# Tuning a nanobody against the ribosomal silencing factor RsfS

The nanobody covers part of a beta sheet on RsfS from Clostridia, along with a neighbouring loop and the end of a helix. The surface mixes aromatic and aliphatic side chains with serines and charged residues.

Target sequence: MESNQNLAEEIGRLIDSKKGDDIVILDLRGISSVADYFVIASGNSDRQVVAIADHVEDELAKHGIYSKYKDGMKTGRWVVIDYHDILVHIFHKEERDYYNLERLWNDAKKIVLTVDSKGSIHYN

Starting nanobody: QVQLVESGGGLVQVGGSLRLSCVVSGSTFPLGEIGWYRQAPGKRREMVADILLPGITYYAGSVKGRFTISRDNAKKTSYLQMNNVKPEDTGVYYCRLADGGQYWGQGTQVTVSS

Every structure and effect on binding here is a computational prediction, not a measurement. Numbering is sequential along each chain, with no antibody scheme. Each design is built on and compared with the reference, meaning the best design so far.

## The loops around the target's Trp78 and Trp105

With Pro54 to Tyr in CDR2, the binder's predicted hold on the target loosens sharply. The proline rests against the target's Trp78, and the tyrosine version has no dependable docked structure. A compact ring that also constrains the backbone may suit this turn better than a bulky one.

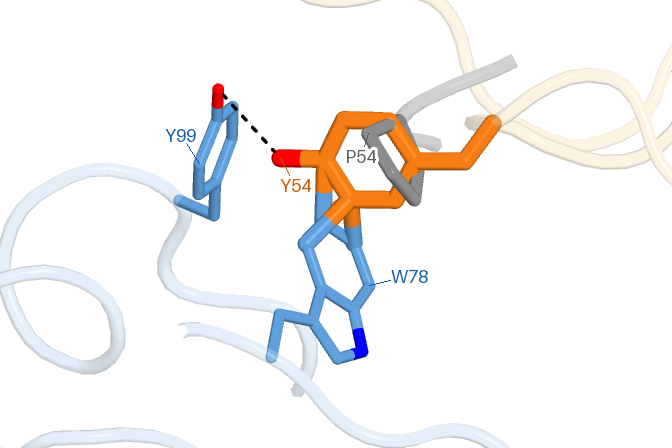
Pro54 to Tyr near the target's Trp78 and Tyr99, with the old side chain gray, the new one orange and target residues blue. Only one of the repeated predictions is pictured each time, with dashes for its possible hydrogen bonds; only those that persist from model to model count as bonds in the text.

In this model, Glu33 to Phe in CDR1 appears to leave the binder much worse at binding. The glutamate both lies against the target's Trp105 and hydrogen bonds to it. The mutant cannot be placed reliably, plausibly because phenylalanine offers surface but no equivalent hydrogen bond.

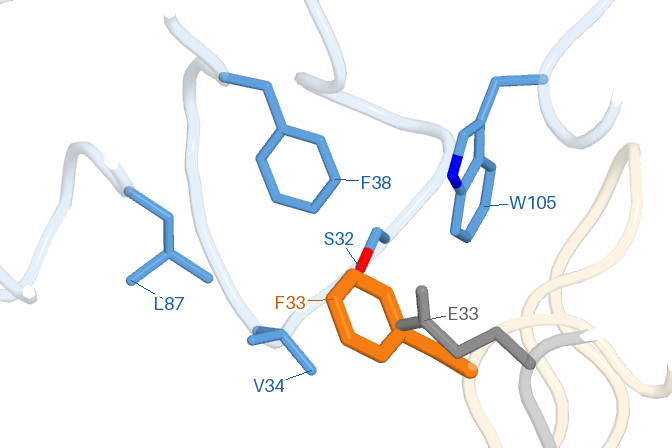
Glu33 to Phe, with the target's Ser32, Val34 and Trp105.

Next come Asp50 to Glu, Arg96 to Glu and Gly100 to Val. Predicted affinity worsens greatly. In the reference, Asp50 touches the target's Val34, Arg96 grazes its Ile31 and Trp105, and Gly100 pairs backbone to backbone with its Arg103 and Leu104. Valine could disturb that close approach, but the new complex is uncertain and no mutation can be singled out.

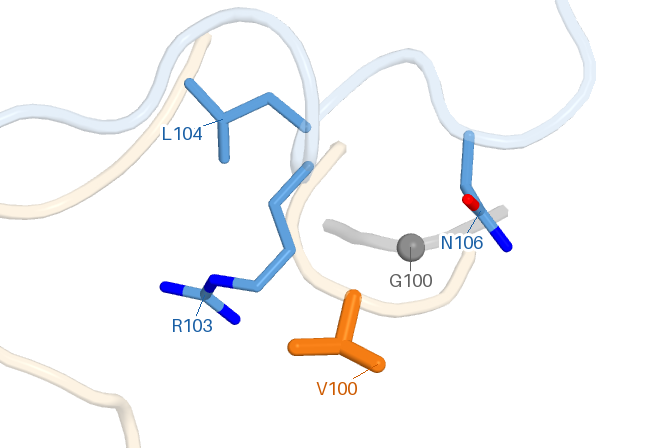
Gly100 to Val, with the target's Arg103, Leu104 and Asn106.

With Phe29 to Tyr in CDR1, the modelled association seems to deteriorate. Phe29 only brushes the target's Tyr98, and the mutant's placement is unclear. The contacts do not explain why an added hydroxyl matters.

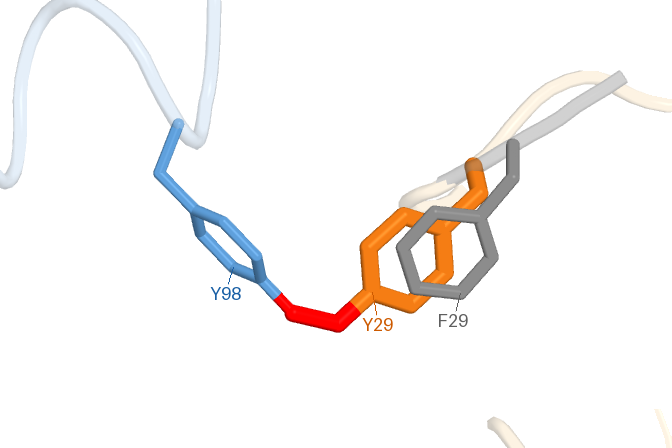
Phe29 to Tyr beside the target's Tyr98.

With Gln102 to Leu in CDR3, the computed hold loosens. The glutamine lies on the target's Ile31 and hydrogen bonds to its Asp107. No trustworthy complex emerges with leucine, which presumably could cover the isoleucine but cannot satisfy the carboxylate. The starting nanobody remains the reference.

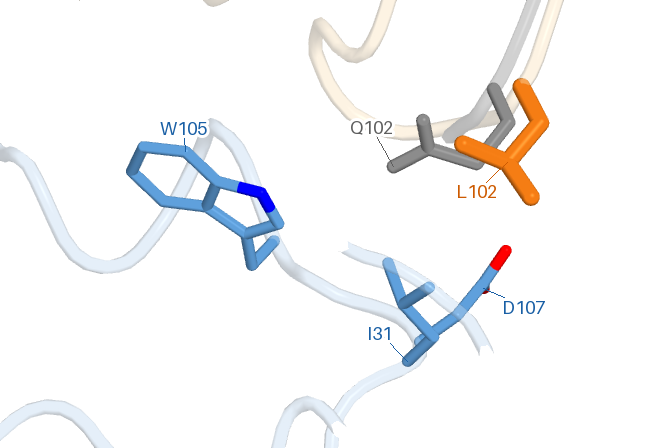
Gln102 to Leu, with the target's Ile31, Trp105 and Asp107.

## The sheet face and the serine loop

In this model, Leu52 to Ile, Gly55 to Thr and Ala98 to Ile together appear to leave the binder far better at binding. Leu52 only skims the target's Val34 and Leu87, whereas Ile52 settles against its Phe38, Leu87 and Trp105. Ile98 keeps alanine's contact with the target's Trp105 and also reaches its Ile31. Thr55 lightly touches the target's Tyr69, where glycine has no steady partner.

Elsewhere, the binder's Pro30 meets the target's Tyr99, and its Glu33 gains contact with the target's Ser32 and a hydrogen bond to the Ser33 backbone. Fuller burial of hydrophobic surface is a likely explanation, though the credit belongs to the set. All three mutations enter the reference.

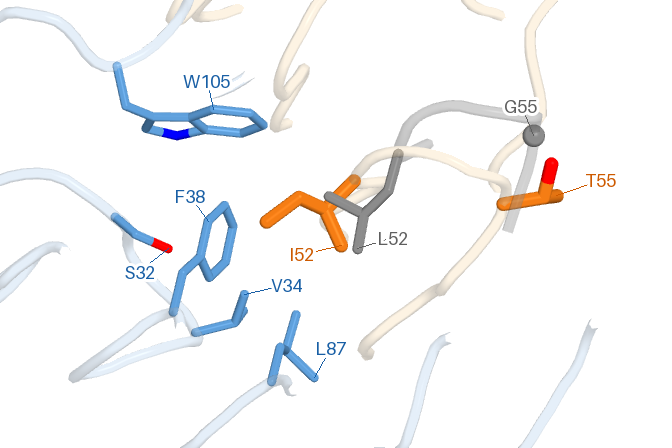
Leu52 to Ile and Gly55 to Thr, with the target's Val34, Phe38, Leu87 and Trp105.

The next design makes Glu33 to Pro. Predicted affinity worsens steeply. The glutamate now hydrogen bonds to the target's Ser32, Trp105 and Ser33 backbone, and proline yields no convincing complex. Together with the phenylalanine result, this suggests the position needs a side chain that accepts hydrogen bonds.

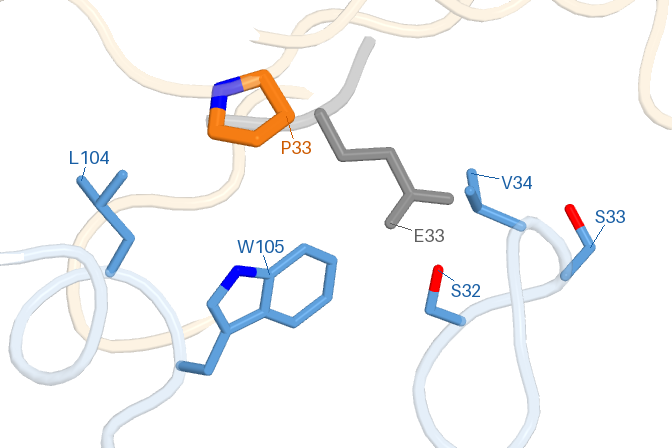
Glu33 to Pro, with the target's Ser32, Ser33 and Trp105.

With Ile56 to Leu in CDR2, the modelled association seems to improve. Leucine keeps isoleucine's contacts with the target's Tyr69, Val80 and Leu87 and extends to its Asp82. The binder's Glu33 also gains a hydrogen bond to the target's Ser33. The two isomers are the same size, so branching farther from the backbone probably fits the sheet better. This becomes the reference.

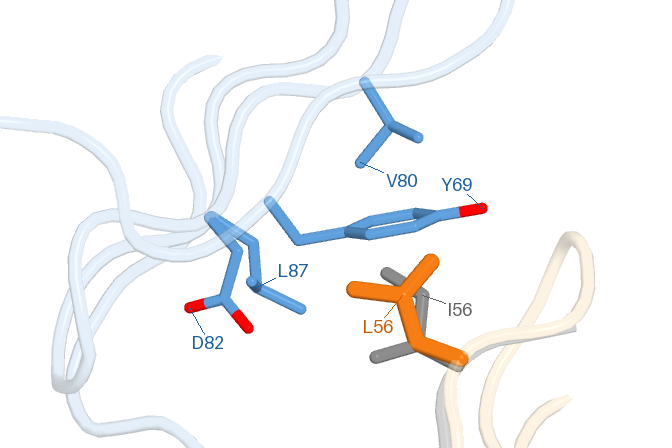
Ile56 to Leu, with the target's Tyr69, Val80, Asp82 and Leu87.

## CDR3 and the target's stretch from Arg103 to Asp107

With Asp99 to Gly, the predicted hold tightens. The aspartate's original salt bridge to the target's Arg103 has already faded to a glancing contact with Arg103 and Leu104, and glycine just brushes Leu104.

The gains are at other binder positions. The Gly101 backbone hydrogen bonds to the target's Asn106, Gln102 recovers its bond to Asp107, and Pro30 shifts from the target's Tyr99 to Leu104. Dropping an underused side chain may let CDR3 settle. Gly99 joins the reference.

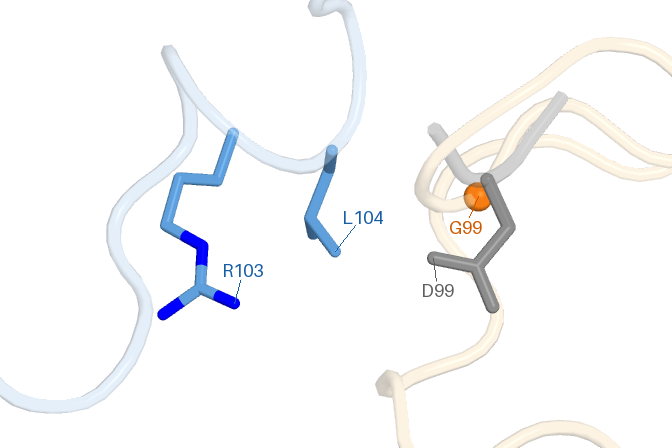
Asp99 to Gly, with the target's Arg103 and Leu104.

In this model, Gly32 to Ala, Gly99 to Ala and Gly101 to Tyr appear to leave the binder much worse at binding. Ala32 presses on the target's Leu104 and Trp105, which glycine only grazes, while Ala99 still just brushes Leu104. Tyr101 keeps a hydrogen bond to the target's Asn106, and the binder's Gly100 gains a backbone bond there.

However, the binder's Glu33 stops packing against the target's Trp105, and its Gln102 lets go of Asp107. Filling glycine positions may be displacing more useful contacts.

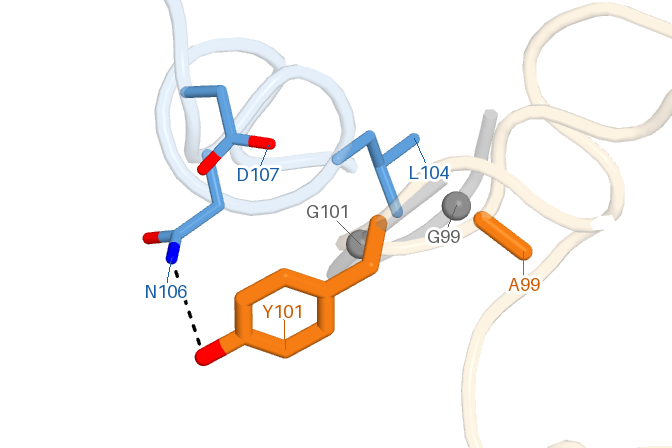
Gly101 to Tyr and Gly99 to Ala, with the target's Leu104, Asn106 and Asp107.

Next are Arg96 to Met, Ile98 to Val and Gln102 to Tyr. Predicted affinity worsens greatly. In the reference, Arg96 hydrogen bonds to the backbone of the target's Ile31, Ile98 covers its Ile31 and Trp105, and Gln102 binds its Asp107. Methionine lacks arginine's donor groups and valine has less reach than isoleucine, but the mutant's docking is too uncertain to apportion blame.

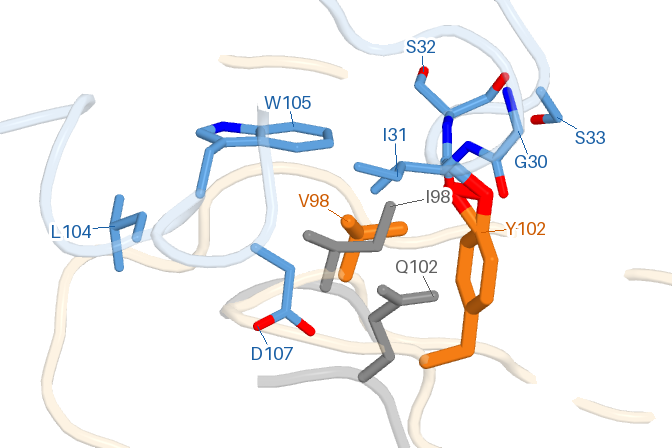
Gln102 to Tyr and Ile98 to Val, with the target's Ile31, Trp105 and Asp107.

With Asp50 to Phe in CDR2, the modelled association seems to deteriorate badly. Asp50 now hydrogen bonds to the target's Ser33 as well as touching Val34. The mutant finds no reliable position, perhaps because a large nonpolar ring crowds a spot suited to a short polar group.

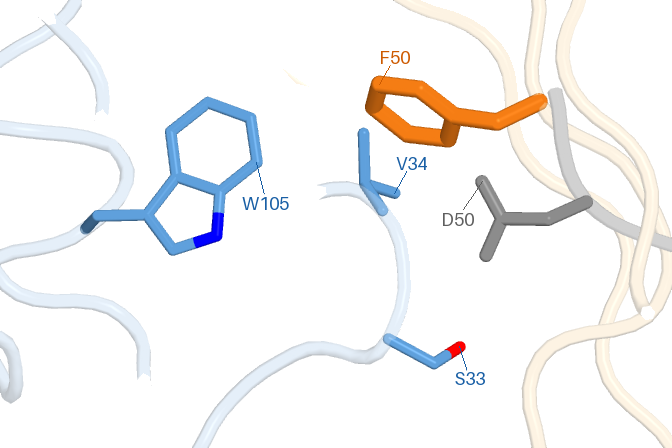
Asp50 to Phe, with the target's Ser33, Val34 and Trp105.

With Gln102 to Arg, the computed hold is essentially unchanged. Arginine replaces the hydrogen bond to the target's Asp107 with a salt bridge, lies against its Ile31 and Asp107, and bonds to its Gly30 backbone. Meanwhile the binder's Gly101 loses its bond to the target's Asn106, which may cancel the gains. The reference keeps glutamine.

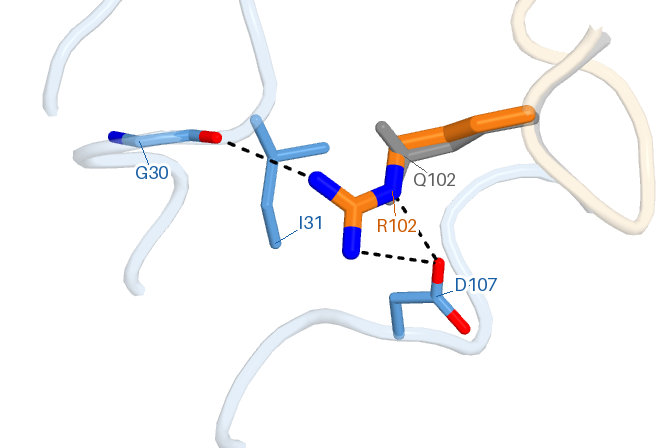
Gln102 to Arg, with the target's Gly30, Ile31 and Asp107.

## The centre and edges of the patch

In this model, Pro54 to Tyr, Thr55 to Tyr and Gln102 to Tyr appear to leave the binder far worse at binding. Tyr54 gives up proline's contacts with the target's Trp78 and Val80 and finds no steady replacement. Tyr55 lies more fully on the target's Tyr69 than threonine does. Tyr102 rests on the target's Ile31 and Asp107 and bonds to the latter's backbone.

The binder's Met47 gains contact with the target's Ser33, but Asp50 loses its bond to that serine, and the binder's Ile52 and Leu56 lose the target's Phe38 and Val80, respectively. CDR2 seems less well seated. Tyr54 is the main suspect, given its earlier result alone.

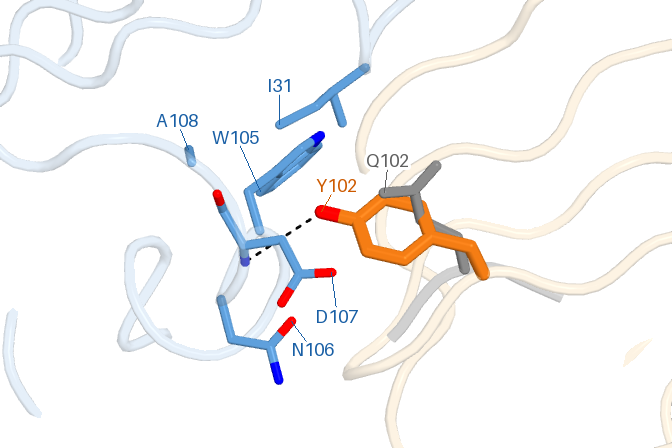
Gln102 to Tyr, with the target's Ile31, Trp105 and Asp107.

Next is Gly32 to Leu in CDR1. Predicted affinity worsens sharply. The glycine sits just off the target's Leu104 and Trp105, and leucine gives no credible docked structure. There is probably little room here, which also fits the design containing Ala32.

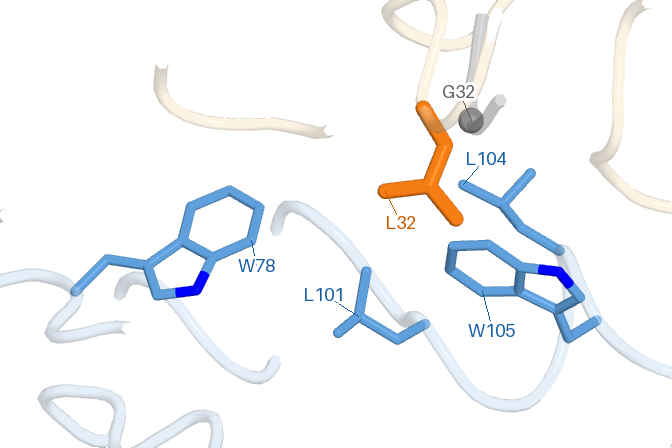
Gly32 to Leu, with the target's Trp78, Leu104 and Trp105.

With Phe29 to Lys, Asp50 to Leu and Arg96 to Glu, the modelled association seems to deteriorate greatly. The binder docks in a different orientation. Phe29 covers the target's Arg103 and Leu104 in the reference, whereas Lys29 forms a salt bridge with its Glu95 and leans on its Tyr98.

Leu50 meets the target's Trp105 instead of Ser33 and Val34. Glu96 loses arginine's bond to the target's Ile31 backbone and has no steady partner. The new salt bridge apparently cannot make up for the lost arrangement.

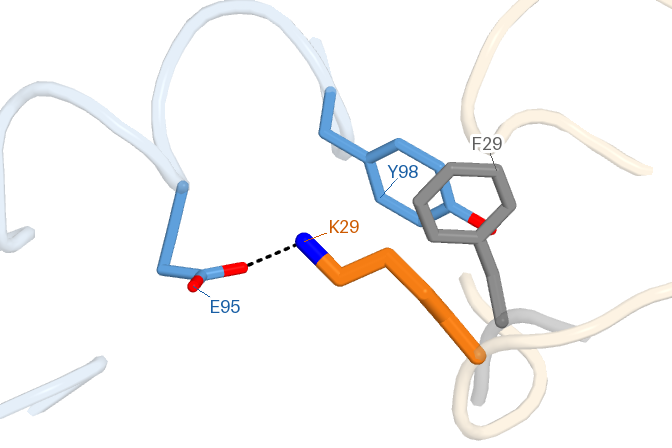
Phe29 to Lys near the target's Glu95 and Tyr98, with the old binder laid onto the new pose.

With Gly99 to Trp, the predicted hold loosens. Tryptophan makes fuller contact with the target's Leu104, and the binder's Pro30 regains the target's Tyr99. But the binder's Phe29 comes off the target's Arg103 and Leu104, and its Gly101 loses Asn106. As with aspartate, a side chain here seems to cost contacts nearby.

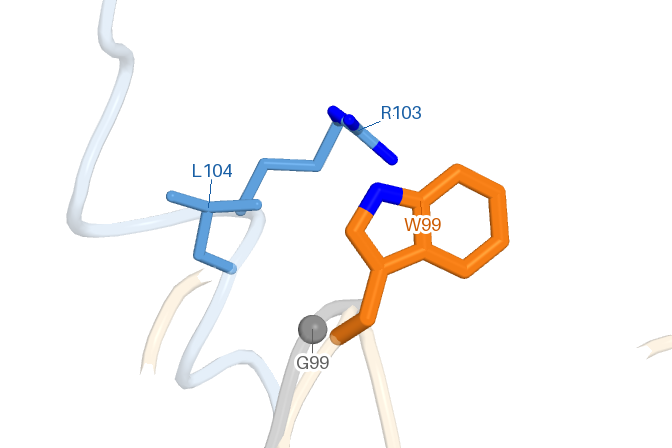
Gly99 to Trp, with the target's Arg103 and Leu104.

In this model, Phe29 to Thr, Gly32 to Ser and Leu56 to Gly appear to leave the binder much worse at binding. These mutations remove the ring over the target's Arg103 and Leu104, add bulk beside its Trp105, and strip the leucine from its Tyr69, Val80, Asp82 and Leu87. The resulting complex is poorly defined, and any of them could contribute.

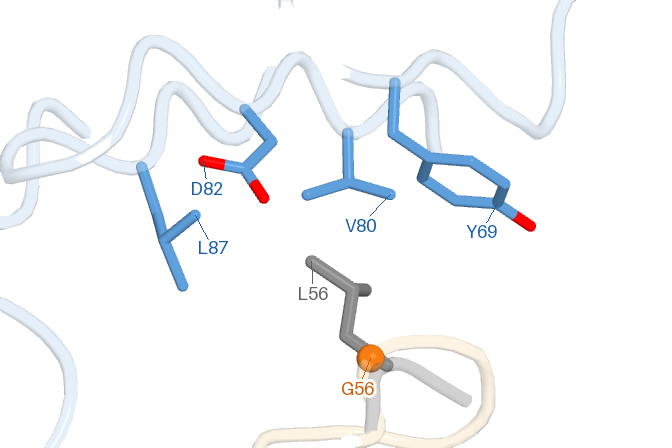
Leu56 to Gly near the target's Tyr69, Val80, Asp82 and Leu87, with the variant laid onto the earlier design's pose.

Next come Ile52 to Val, Leu53 to Val and Gln102 to Phe. Predicted affinity worsens steeply. Val52 keeps the target's Trp105 but loses its Val34, Phe38 and Leu87. Val53 retains the target's Trp78 and adds Trp105. Phe102 lies against the target's Ile31 and Asp107 without glutamine's hydrogen bond.

The binder's Thr55 gains a bond to the target's Asp71, but its Glu33 and Gly101 lose theirs to Trp105 and Asn106. Thinner central packing and fewer polar links plausibly act together.

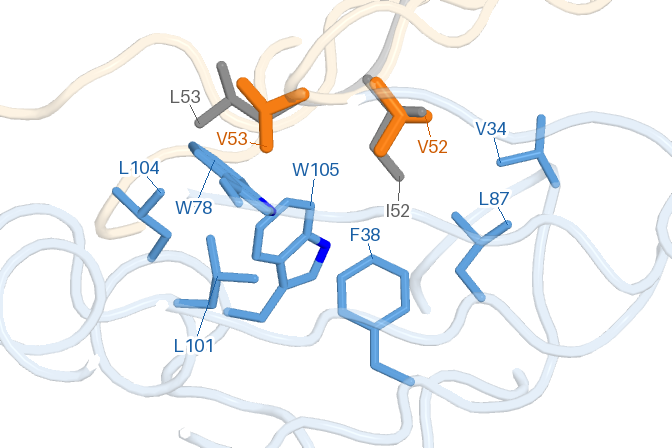
Ile52 to Val and Leu53 to Val, with the target's Val34, Phe38, Trp78, Leu87 and Trp105.

## The whole interface

The best design carries Leu52 to Ile, Gly55 to Thr, Ile56 to Leu, Ala98 to Ile and Asp99 to Gly. It is predicted to bind far better than the starting nanobody, with a confidently modelled interface.

Final nanobody: QVQLVESGGGLVQVGGSLRLSCVVSGSTFPLGEIGWYRQAPGKRREMVADIILPTLTYYAGSVKGRFTISRDNAKKTSYLQMNNVKPEDTGVYYCRLIGGGQYWGQGTQVTVSS

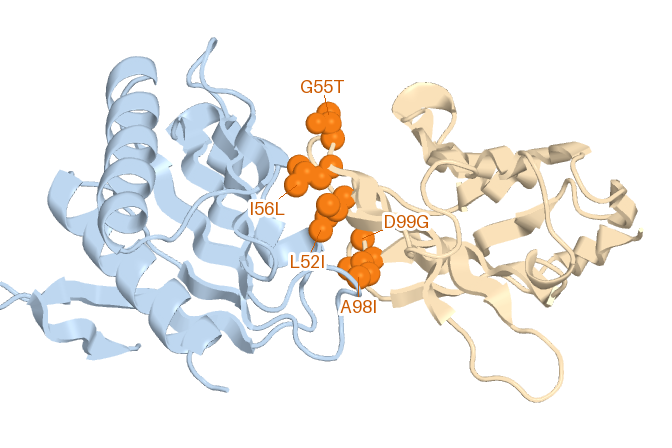
The final complex, with the target pale blue, the binder pale orange and side chains that differ from the start as orange spheres.

The predictions favor well-fitted aliphatic side chains over the target's hydrophobic centre. The binder's Ile52 covers the target's Val34, Phe38, Leu87 and Trp105, and its Ile98 covers Ile31 and Trp105, although neither is tested alone. Leucine is preferred at binder position 56, over the target's Tyr69 and Val80. The binder's Leu53 and Pro54 sit on the target's Trp78, and its Phe29 on Arg103 and Leu104.

Around that centre, they favor keeping polar partners. The binder's Glu33 and Asp50 serve the target's serine loop, with Glu33 also bonding to Trp105, and its Arg96 reaches the target's Ile31 backbone. Either glutamine or arginine at binder position 102 suits the target's Asp107. Glycine is favored at binder positions 32 and 99, and at 100 and 101, where the backbone does the bonding, though those two are only changed in combination.

On these predictions, avoid crowding the glycines, making the polar partners hydrophobic, putting tyrosine at binder position 54 or trimming the central aliphatic side chains. An added contact tends to help only when the surrounding ones survive.